Design review of an antibody Fv against a site-specific integrase

The binder covered a mostly helical surface of a site-specific integrase from Gammaproteobacteria, where charged and aromatic side chains lay beside a hydrophobic stretch and a short loop. Every structure here was computed, and every binding outcome was inferred from those models, not measured.

Target sequence, possibly a single domain: MAKFAKPAKQAASVMKSLQGTHIRSVGTVRNYEQRLVRITAYLQEHRLGSLREMTPARALEYLRHRAIIVGQKTLDMERQALQAMMQHVTHQLTPGQTLECWR

Starting binder: VH: EVKLVESGPELKKPGETVKISCKASGFTFTDYNMNWVKQAPGKGLKWMGWIDSNTGKPTYADDFKGRFAFSLETSASTAYLQINNLKNEDTATYFCARISDPGGGMAYWGQGTTLTVSS VL: DIVMTQAPATLSVTPGDRVSLSCRASQSIGTYLYWYQQKSHESPRLLLKYASILVSGIPSRFSGSGSGSDFTLTINSVEPEDVGMYYCQNLYSFTHTFGGGTKLEIK

Structure prediction before any mutation:
Amino acid sequence: MAKFAKPAKQAASVMKSLQGTHIRSVGTVRNYEQRLVRITAYLQEHRLGSLREMTPARALEYLRHRAIIVGQKTLDMERQALQAMMQHVTHQLTPGQTLECWR
Amino acid sequence: EVKLVESGPELKKPGETVKISCKASGFTFTDYNMNWVKQAPGKGLKWMGWIDSNTGKPTYADDFKGRFAFSLETSASTAYLQINNLKNEDTATYFCARISDPGGGMAYWGQGTTLTVSS
Amino acid sequence: DIVMTQAPATLSVTPGDRVSLSCRASQSIGTYLYWYQQKSHESPRLLLKYASILVSGIPSRFSGSGSGSDFTLTINSVEPEDVGMYYCQNLYSFTHTFGGGTKLEIK
């Protein structure tokens, strides 16, 4: 039995928490949710924990790997979704701190 | 269903140029890099590089920097491999391949294009 | 570039045998190691991803182990249909190097 909820449920949980903060357009919300579903599936496949527990270091390693799979625009969207989660939901990044600048 | 369909077999002479196509369907073409892999007769798989289907920027393995060019026709969801100044050693089967989501290996392969270069 | 070395070059077995195929990376690649089967005149087929995760639709007799630089593909009970070439591939680096392959054949 998986220790964590299914990817769609984890992504929806994060998006629900994000909705009360810096929610943008409906299109942006759906785009972020879709990216978070894929990211969560990756975490489960590699046994790397839950979406909410994802650290900035783990996110950067995820993005490094994705760079060989997906094009730059898709990669930027995944980075933006992770950044929004870490800035506004899990608070692993301070306001204004970006994943690219995380030490 | 993800599909990669390559152009048919090619018979060429040294010094000529060939352009092999790989038509993609079943996914958003501009979301994924397209990889090319060479397999000479009786030999193993050799990665040639990829092209970013979003930007069109190619990345070549060292052995394929020169006579080889990757390109795209985004409106046709098609990637191309061009080989200039063909040599006998270019005789091989050429595959296009895509890496699967979320972090899988090359799960999707074209059927391969056989290129024969002989004088 | 990361060099991937496979051994043995050829493995001759009897149906029902348990066999192991070795793949070694010249430097650590974590678990970014992928296994493929290629039957004669066919495109390669992905068997295992991330060193040990079985791809949907691949028979459970296939399994993988290892991390870092030393990896093993195991076929628990070889069947005649398993004849072919087996390749490992590094997807850690931007150069997606394949091993030289192991040929599996039936005695």
């Amino acid at each position: 039995m998986a220790k964590f909820a299914k990817p769609a449920k984890q992504a929806a949980s994060v998006m629900k928490s994000l909705q009360g903060t810096h929610i943008r357009s409906v299109g942006t919300v759906r785009n972020y949710e879709q990216r978070l579903v894929r990211i969560t599936a990756y975490l489960q496949e590699h046994r790397l924990g839950s979406l909410r527990e994802m650290t900035p270091a783990r996110a950067l390693e995820y993005l490094r790997h994705r760079a060989i799979i997906v094009g730059q625009k898709t990669l930027d969207m995944e980075r933006q979704a992770l950044q929004a989660m870490m800035q506004h939901v899990t608070h692993q990044l301070t306001p204004g701190q970006t994943l690219e600048c995380w030490r | 269903e993800v599909k990669l369909v390559e152009s048919g077999p090619e018979l060429k002479k040294p010094g000529e140029t060939v352009k092999i196509s790989c038509k993609a369907s079943g996914f958003t073409f501009t979301d994924y890099n397209m990889n090319w892999v060479k397999q000479a007769p009786g030999k193993g798989l050799k990665w040639m590089g990829w092209i970013d289907s979003n930007t069109g920027k190619p990345t070549y393995a060292d052995d394929f920097k020169g006579r080889f060019a990757f390109s795209l026709e985004t409106s046709a969801s098609t990637a191309y491999l061009q080989i200039n100044n063909l040599k006998n050693e270019d005789t091989a089967t050429y595959f296009c391949a895509r890496i699967s989501d979320p972090g899988g290996g090359m799960a999707y392969w074209g059927q391969g294009t056989t290129l024969t270069v002989s004088s | 570039d990361i060099v991937m070395t496979q051994a043995p070059a050829t493995l001759s077995v009897t149906p029902g045998d348990r066999v192991s195929l070795s793949c070694r990376a010249s430097q650590s690649i974590g678990t970014y190691l992928y296994w493929y089967q290629q039957k004669s005149h066919e495109s390669p087929r992905l068997l295992l991803k991330y060193a040990s995760i079985l791809v949907s639709g691949i028979p459970s007799r296939f399994s993988g182990s290892g991390s870092g630089s030393d990896f093993t593909l195991t076929i628990n009970s070889v069947e005649p249909e398993d004849v072919g070439m087996y390749y490992c591939q590094n997807l850690y680096s931007f150069t997606h190097t394949f091993g030289g392959g192991t040929k599996l054949e039936i005695k």

HC and LC mark residues of the binder's heavy and light chains, numbered sequentially along each chain. At the start, target Ile68 and Ile69 met loops from both chains, and the heavy chain also followed the target's loop at Val70 and Gly71. HC Asp101 paired with target Arg38 and Arg66, while the light chain lay over target Glu45, His46, Glu61, Arg64 and His65. Each candidate was made from, and compared with, the best design so far, called the incumbent.

Candidate 1. Arginine in place of LC Ile53, with glutamate in place of LC Leu91, was likely an improvement in predicted binding. Beside CDR-L2's other contacts, Ile53 had packed against target Glu45; arginine hydrogen-bonded to that residue's backbone, although it came near the like charge of target Arg47. In CDR-L3, glutamate kept leucine's contact with target Ile68 and added a hydrogen bond to target His65. These polar contacts may have outweighed small heavy-chain losses, but neither edit was tested alone. Both were carried forward.

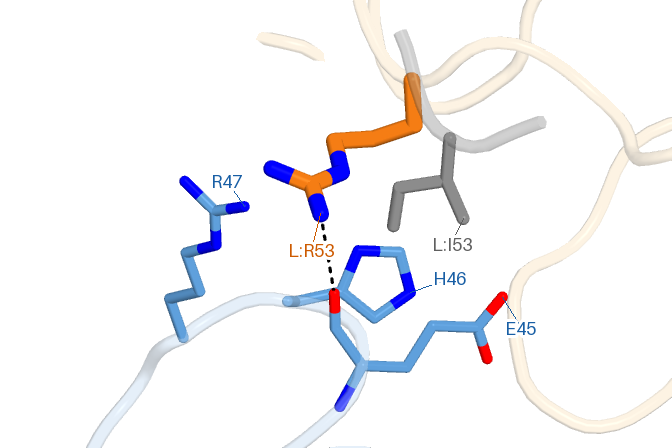
Arginine in place of LC Ile53 near target Glu45, His46 and Arg47, with the old side chain gray, the new one orange and the target's residues blue. In every panel, a dashed line is a polar contact in that particular model; the text goes by what most predictions agree on, which may be fewer bonds.

Candidate 2. The binder with tyrosine in place of HC Pro102 and leucine in place of LC His96 was predicted to bind more avidly than the incumbent. Proline, in CDR-H3, had rested on target Tyr42 and hydrogen-bonded through its backbone to target Arg66; tyrosine lay against target Ala41 instead. Leucine kept histidine's CDR-L3 contact with target Ile68, plausibly a better match for that nonpolar side chain. HC Asp31 and Asn33 also recovered contacts lost in the previous step. The credit could not be divided, and both edits were kept.

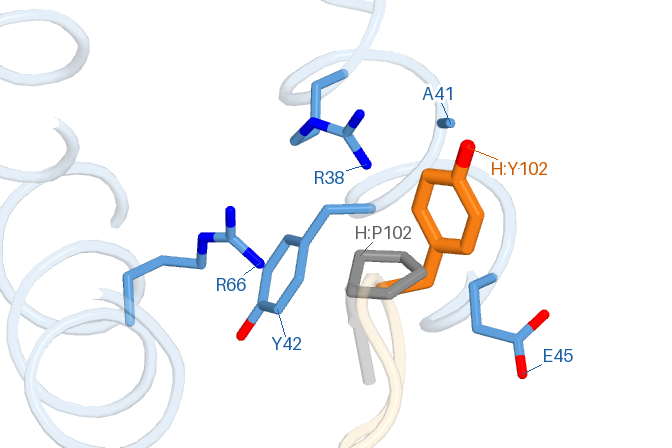
Tyrosine in place of HC Pro102, with target Arg38, Ala41, Tyr42, Glu45 and Arg66.

Candidate 3. For alanine in place of HC Pro58, no effect on affinity was expected. Neither residue touched the target consistently from this CDR-H2 position, and the loss of contact between HC Tyr102 and target Ala41 carried no evident cost. The incumbent stayed.

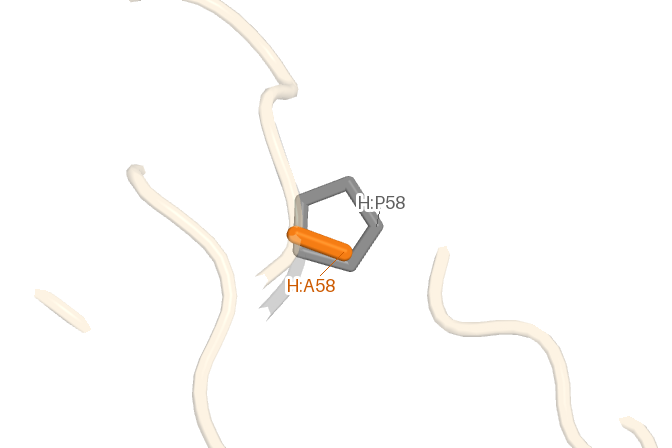
Alanine in place of HC Pro58, with no target residue close enough to draw.

Candidate 4. Histidines in place of LC Tyr32 and LC Tyr92 were likely a large setback for predicted binding. Tyr32, in CDR-L1, had hydrogen-bonded to target Glu61 and packed against target Arg64 and His65; histidine reached only His65. Tyr92, in CDR-L3, had held Arg64 through packing and a backbone hydrogen bond, whereas its replacement made no lasting contact. LC Leu96 also left target Ile68. The smaller rings apparently could not span this helix face, and the pair was dropped.

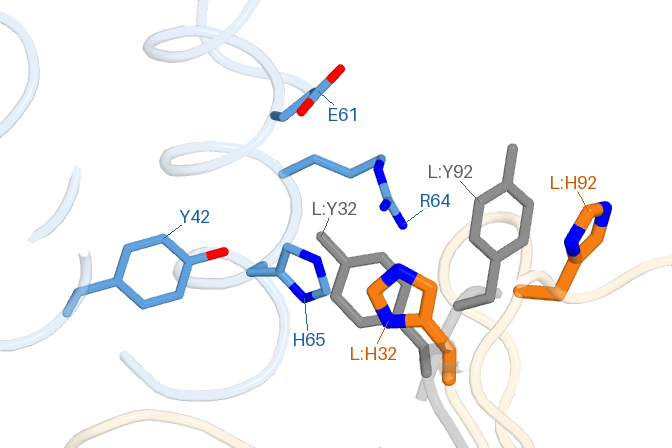
Histidines in place of LC Tyr32 and Tyr92, with target Tyr42, Glu61, Arg64 and His65.

Candidate 5. With isoleucine in place of HC Asn33, the binder was expected to bind about as avidly as the incumbent. This CDR-H1 asparagine had hydrogen-bonded to the backbone of target Ala67, Ile68 and Val70. Isoleucine gave up those bonds but packed against target Ile68, Ile69 and Val70, and the main-chain bond to Ile69 survived. Nonpolar contact seemed to compensate for polar contact. Asparagine stayed.

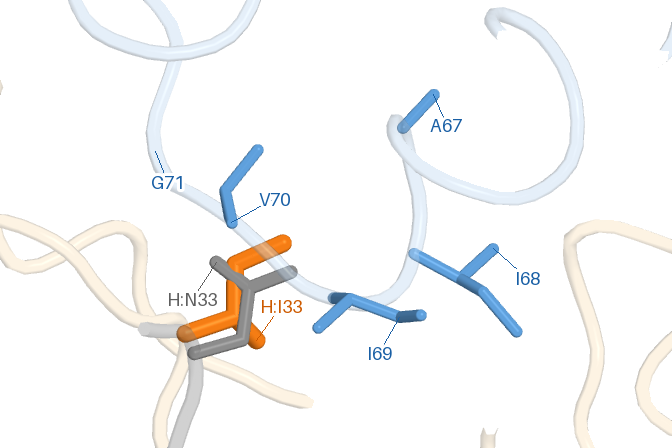
Isoleucine in place of HC Asn33, along target Ala67 to Gly71.

Candidate 6. Glutamate in place of HC Asp101 had no appreciable effect on computed affinity. Aspartate had formed salt bridges from CDR-H3 to target Arg38 and Arg66. The longer acid kept Arg66 but lost Arg38 and approached the like charge of target Glu78. HC Asp31 took over the pairing with Arg38, which may have evened the balance. The edit was not kept.

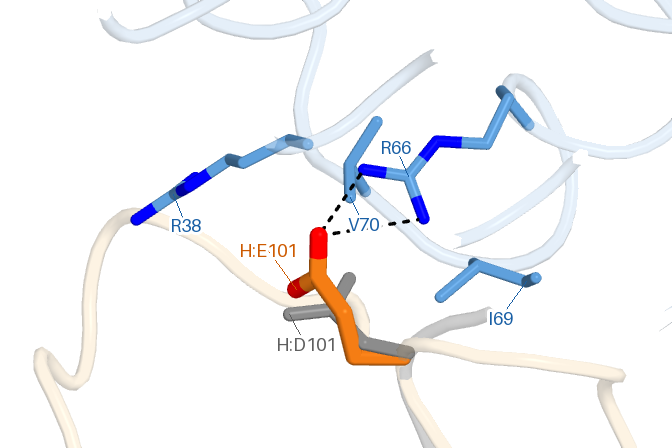
Glutamate in place of HC Asp101, with target Arg38, Arg66, Ile69 and Val70.

Candidate 7. Leucine in place of HC Tyr32, with valine in place of LC Phe94, was likely a wash for predicted binding. The tyrosine had lain against target Ile69 and Val70, and the phenylalanine against target Ala67, Ile68 and Trp102. The smaller replacements only grazed the hydrophobic stretch. New contacts from HC Asn33 and Asn54 around the target's loop may have compensated, or the rings may have contributed little. The incumbent stayed.

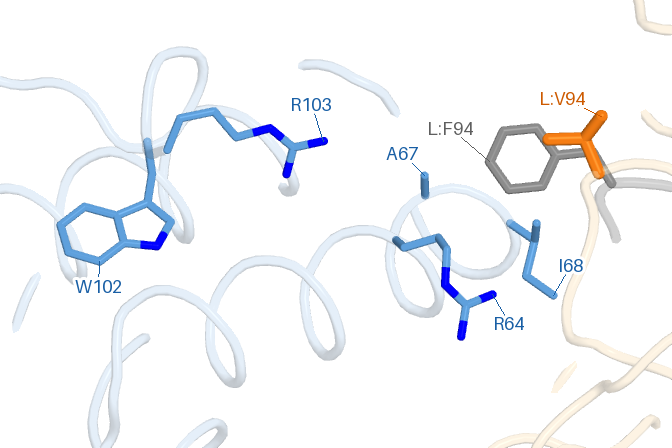
Valine in place of LC Phe94, with target Arg64, Ala67, Ile68, Trp102 and Arg103.

Candidate 8. The binder with threonine in place of HC Asp101 and aspartate in place of LC Glu91 was predicted to bind less avidly than the incumbent. Threonine lost the salt bridges to target Arg38 and Arg66, making only a backbone hydrogen bond to Arg66. Asp91 preserved the bond to target His65 and added packing there and on target Ile68, although LC Tyr92 stopped packing against target Arg64. The missing charge was the more plausible cause, but it was not isolated. Neither edit was kept.

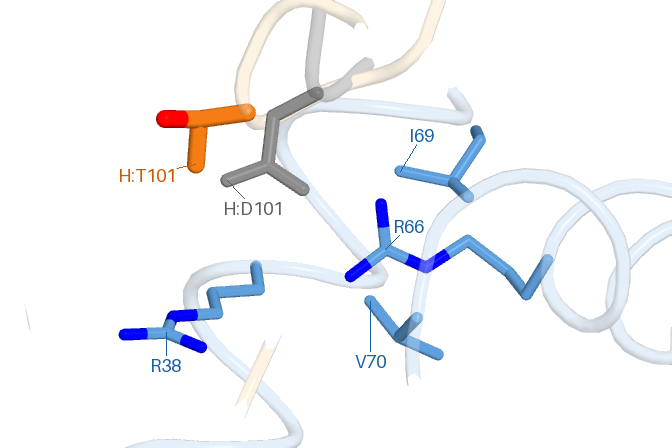
Threonine in place of HC Asp101, with target Arg38, Arg66, Ile69 and Val70.

Candidate 9. No effect on affinity was expected from threonine in place of LC Arg53. Arginine had bonded to the backbone of target Glu45 while pressing against the positively charged target Arg47. Threonine made no stable contact, so a favorable bond and a repulsion may have disappeared together. Arginine stayed, though it appeared dispensable.

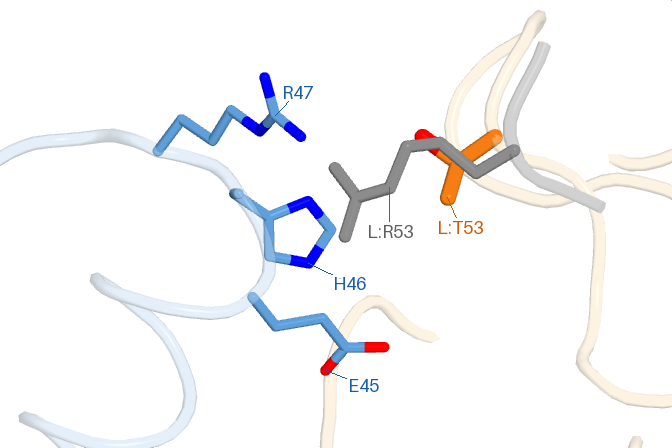
Threonine in place of LC Arg53, near target Glu45, His46 and Arg47.

Candidate 10. Isoleucine in place of LC Leu96 was likely a severe setback for predicted binding. Leucine had packed against target Ile68, but with its isomer the complex could not be modelled reliably. Histidine had also been accommodated here, so the trouble may have been isoleucine's branching next to the backbone, though no contacts were available to confirm it. Leucine stayed.

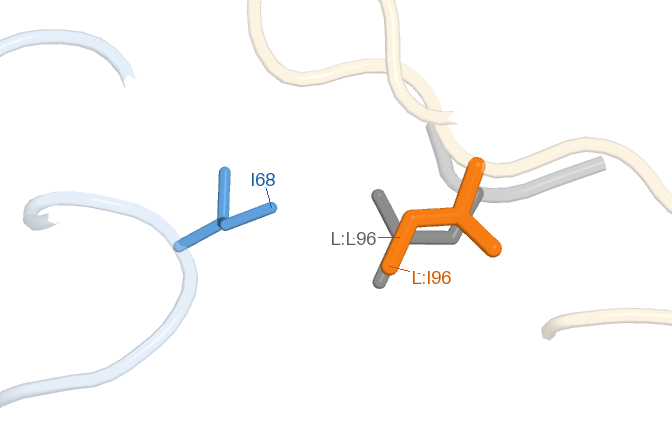
Isoleucine in place of LC Leu96, with target Ile68.

Candidate 11. With leucine in place of LC Arg53 and glutamine in place of LC Glu91, the binder was expected to bind about as avidly as the incumbent. Leucine exchanged arginine's contacts with target Glu45 and Arg47 for packing against target His46. Glutamine retained the hydrogen bond to target His65, suggesting that this contact did not require a negative charge. The pair was not adopted.

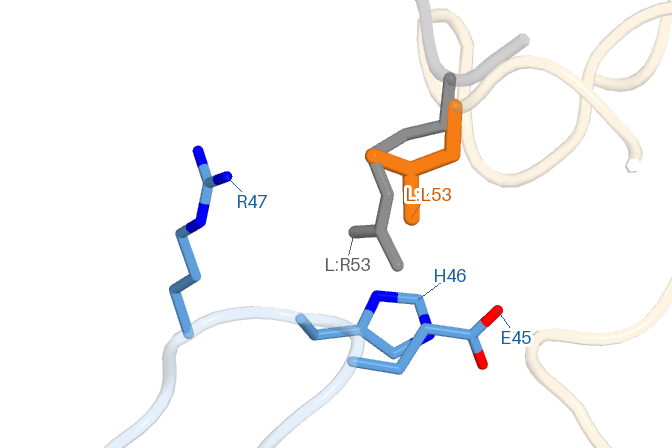
Leucine in place of LC Arg53, near target Glu45, His46 and Arg47.

Candidate 12. The predicted effect on affinity of serine in place of HC Met106 was beneficial. Neither side chain had a lasting target contact, so the smaller residue probably acted by letting CDR-H3 settle differently. HC Ile99 gained contact with target Ile68, and HC Asp101 with target Ile69. HC Tyr102 left target Ala41 and formed a backbone hydrogen bond to target Arg38. LC Lys49 lost its salt bridge to target Glu45, while LC Arg53 escaped the repulsion of target Arg47. Serine was carried forward.

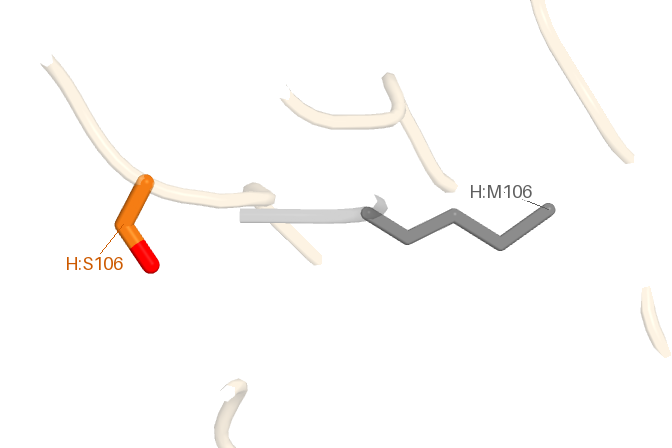
Serine in place of HC Met106, with the old binder laid onto the new pose and no target residue close enough to draw.

Candidate 13. Alanine in place of HC Asp101, with phenylalanine in place of HC Tyr102, was likely a major setback for predicted binding. In the incumbent, Asp101 paired with target Arg38 and Arg66. Tyr102 by now nestled among those arginines and target Tyr42, His46, Tyr62 and His65, hydrogen-bonding to the histidines. The edits removed the charge and the hydroxyl together, and no dependable binding arrangement emerged. Either loss could have been responsible, and both edits were dropped.

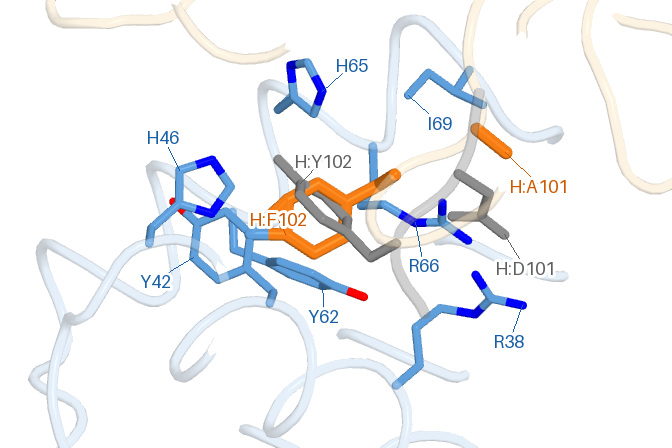
Alanine in place of HC Asp101 and phenylalanine in place of HC Tyr102, with target Arg38, Tyr42, His46, Tyr62, His65, Arg66 and Ile69.

Candidate 14. The binder with threonine in place of HC Asn33 was predicted to bind about as avidly as the incumbent. Threonine lost the bonds to the backbone of target Ala67 and Val70 but still bonded to that of Ile68 and Ile69 and packed against Ile69 and Val70. As with isoleucine, the main-chain bond to Ile69 persisted, perhaps explaining this position's tolerance. Asparagine stayed.

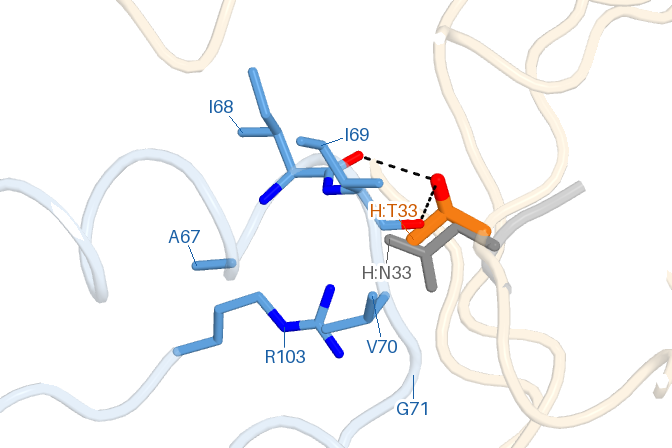
Threonine in place of HC Asn33, with target Ala67 to Gly71 and Arg103.

Candidate 15. For phenylalanine in place of HC Asp52 and asparagine in place of HC Gly103, the expected effect on affinity was strongly detrimental. Asp52, in CDR-H2, had sat against target Gly71 and bonded to the backbone of target Gln72. Gly103, in CDR-H3, had bonded through its own backbone to target Glu45. The edited binder could not be placed with confidence. Added bulk at either close approach might have been the cause, and neither edit was kept.

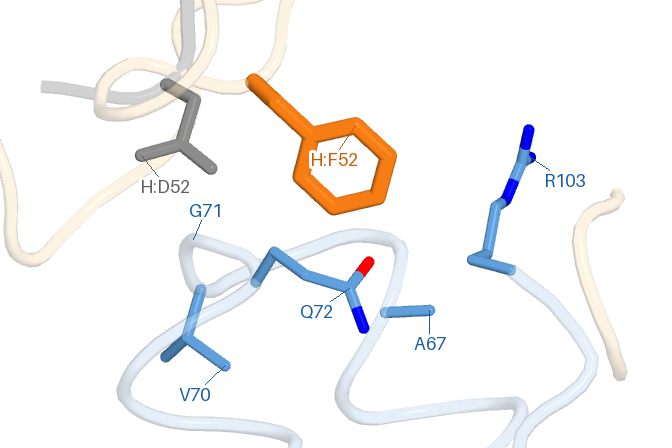
Phenylalanine in place of HC Asp52, with target Ala67, Val70, Gly71, Gln72 and Arg103.

Candidate 16. Isoleucine in place of LC Tyr32, with tryptophan in place of LC Tyr50, was likely a large setback for predicted binding. Tyr32 had bonded to target Glu61 and packed against target His46 and His65. Tyr50, in CDR-L2, had bonded to target Glu45 and also lain against His46. No trustworthy model of the complex resulted. Each replacement changed the shape and removed a hydroxyl that had served a target glutamate, but their effects could not be separated. The incumbent stayed.

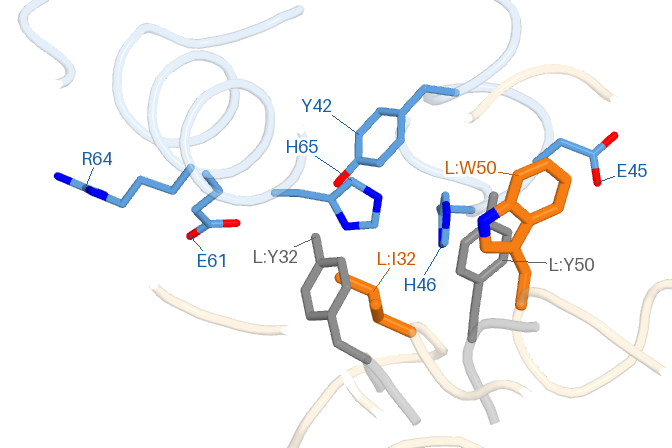
Isoleucine in place of LC Tyr32 and tryptophan in place of LC Tyr50, with target Tyr42, Glu45, His46, Glu61, Arg64 and His65.

The best design overall was candidate 12, carrying HC Tyr102 and Ser106 with LC Arg53, Glu91 and Leu96. It was predicted to bind far better than the starting binder, and its interface was modelled with moderate confidence.

Final binder: VH: EVKLVESGPELKKPGETVKISCKASGFTFTDYNMNWVKQAPGKGLKWMGWIDSNTGKPTYADDFKGRFAFSLETSASTAYLQINNLKNEDTATYFCARISDYGGGSAYWGQGTTLTVSS VL: DIVMTQAPATLSVTPGDRVSLSCRASQSIGTYLYWYQQKSHESPRLLLKYASRLVSGIPSRFSGSGSGSDFTLTINSVEPEDVGMYYCQNEYSFTLTFGGGTKLEIK

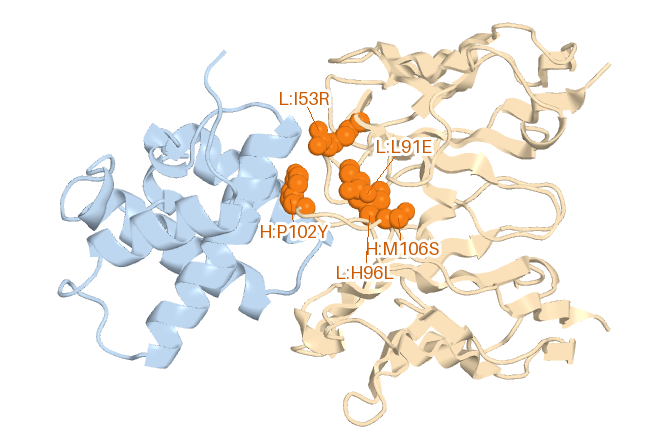
The whole final complex, with the target pale blue, the binder pale orange and the side chains that differ from the start as orange spheres.

The predictions favored a binder that covered target Ile68 and Ile69 with nonpolar side chains, including leucine at LC 96, and met the surrounding helices with polar ones. They favored an acid at HC 101 for target Arg38 and Arg66, tyrosine at HC 102 among the target's histidines and aromatics, and a hydrogen-bonding partner for target His65 at LC 91. Tyrosines at LC 32, 50 and 92 suited target Glu61, Glu45 and Arg64, respectively. A small residue at HC 106 helped, apparently indirectly, while HC 33, HC 58 and LC 53 accepted the substitutions tried.

The clearest single edit to avoid was isoleucine at LC 96. On the evidence of paired edits only, the predictions also disfavored replacing those light-chain tyrosines, removing the HC 101 charge or the HC 102 hydroxyl, and enlarging HC Asp52 or Gly103, where the binder lay close to the target.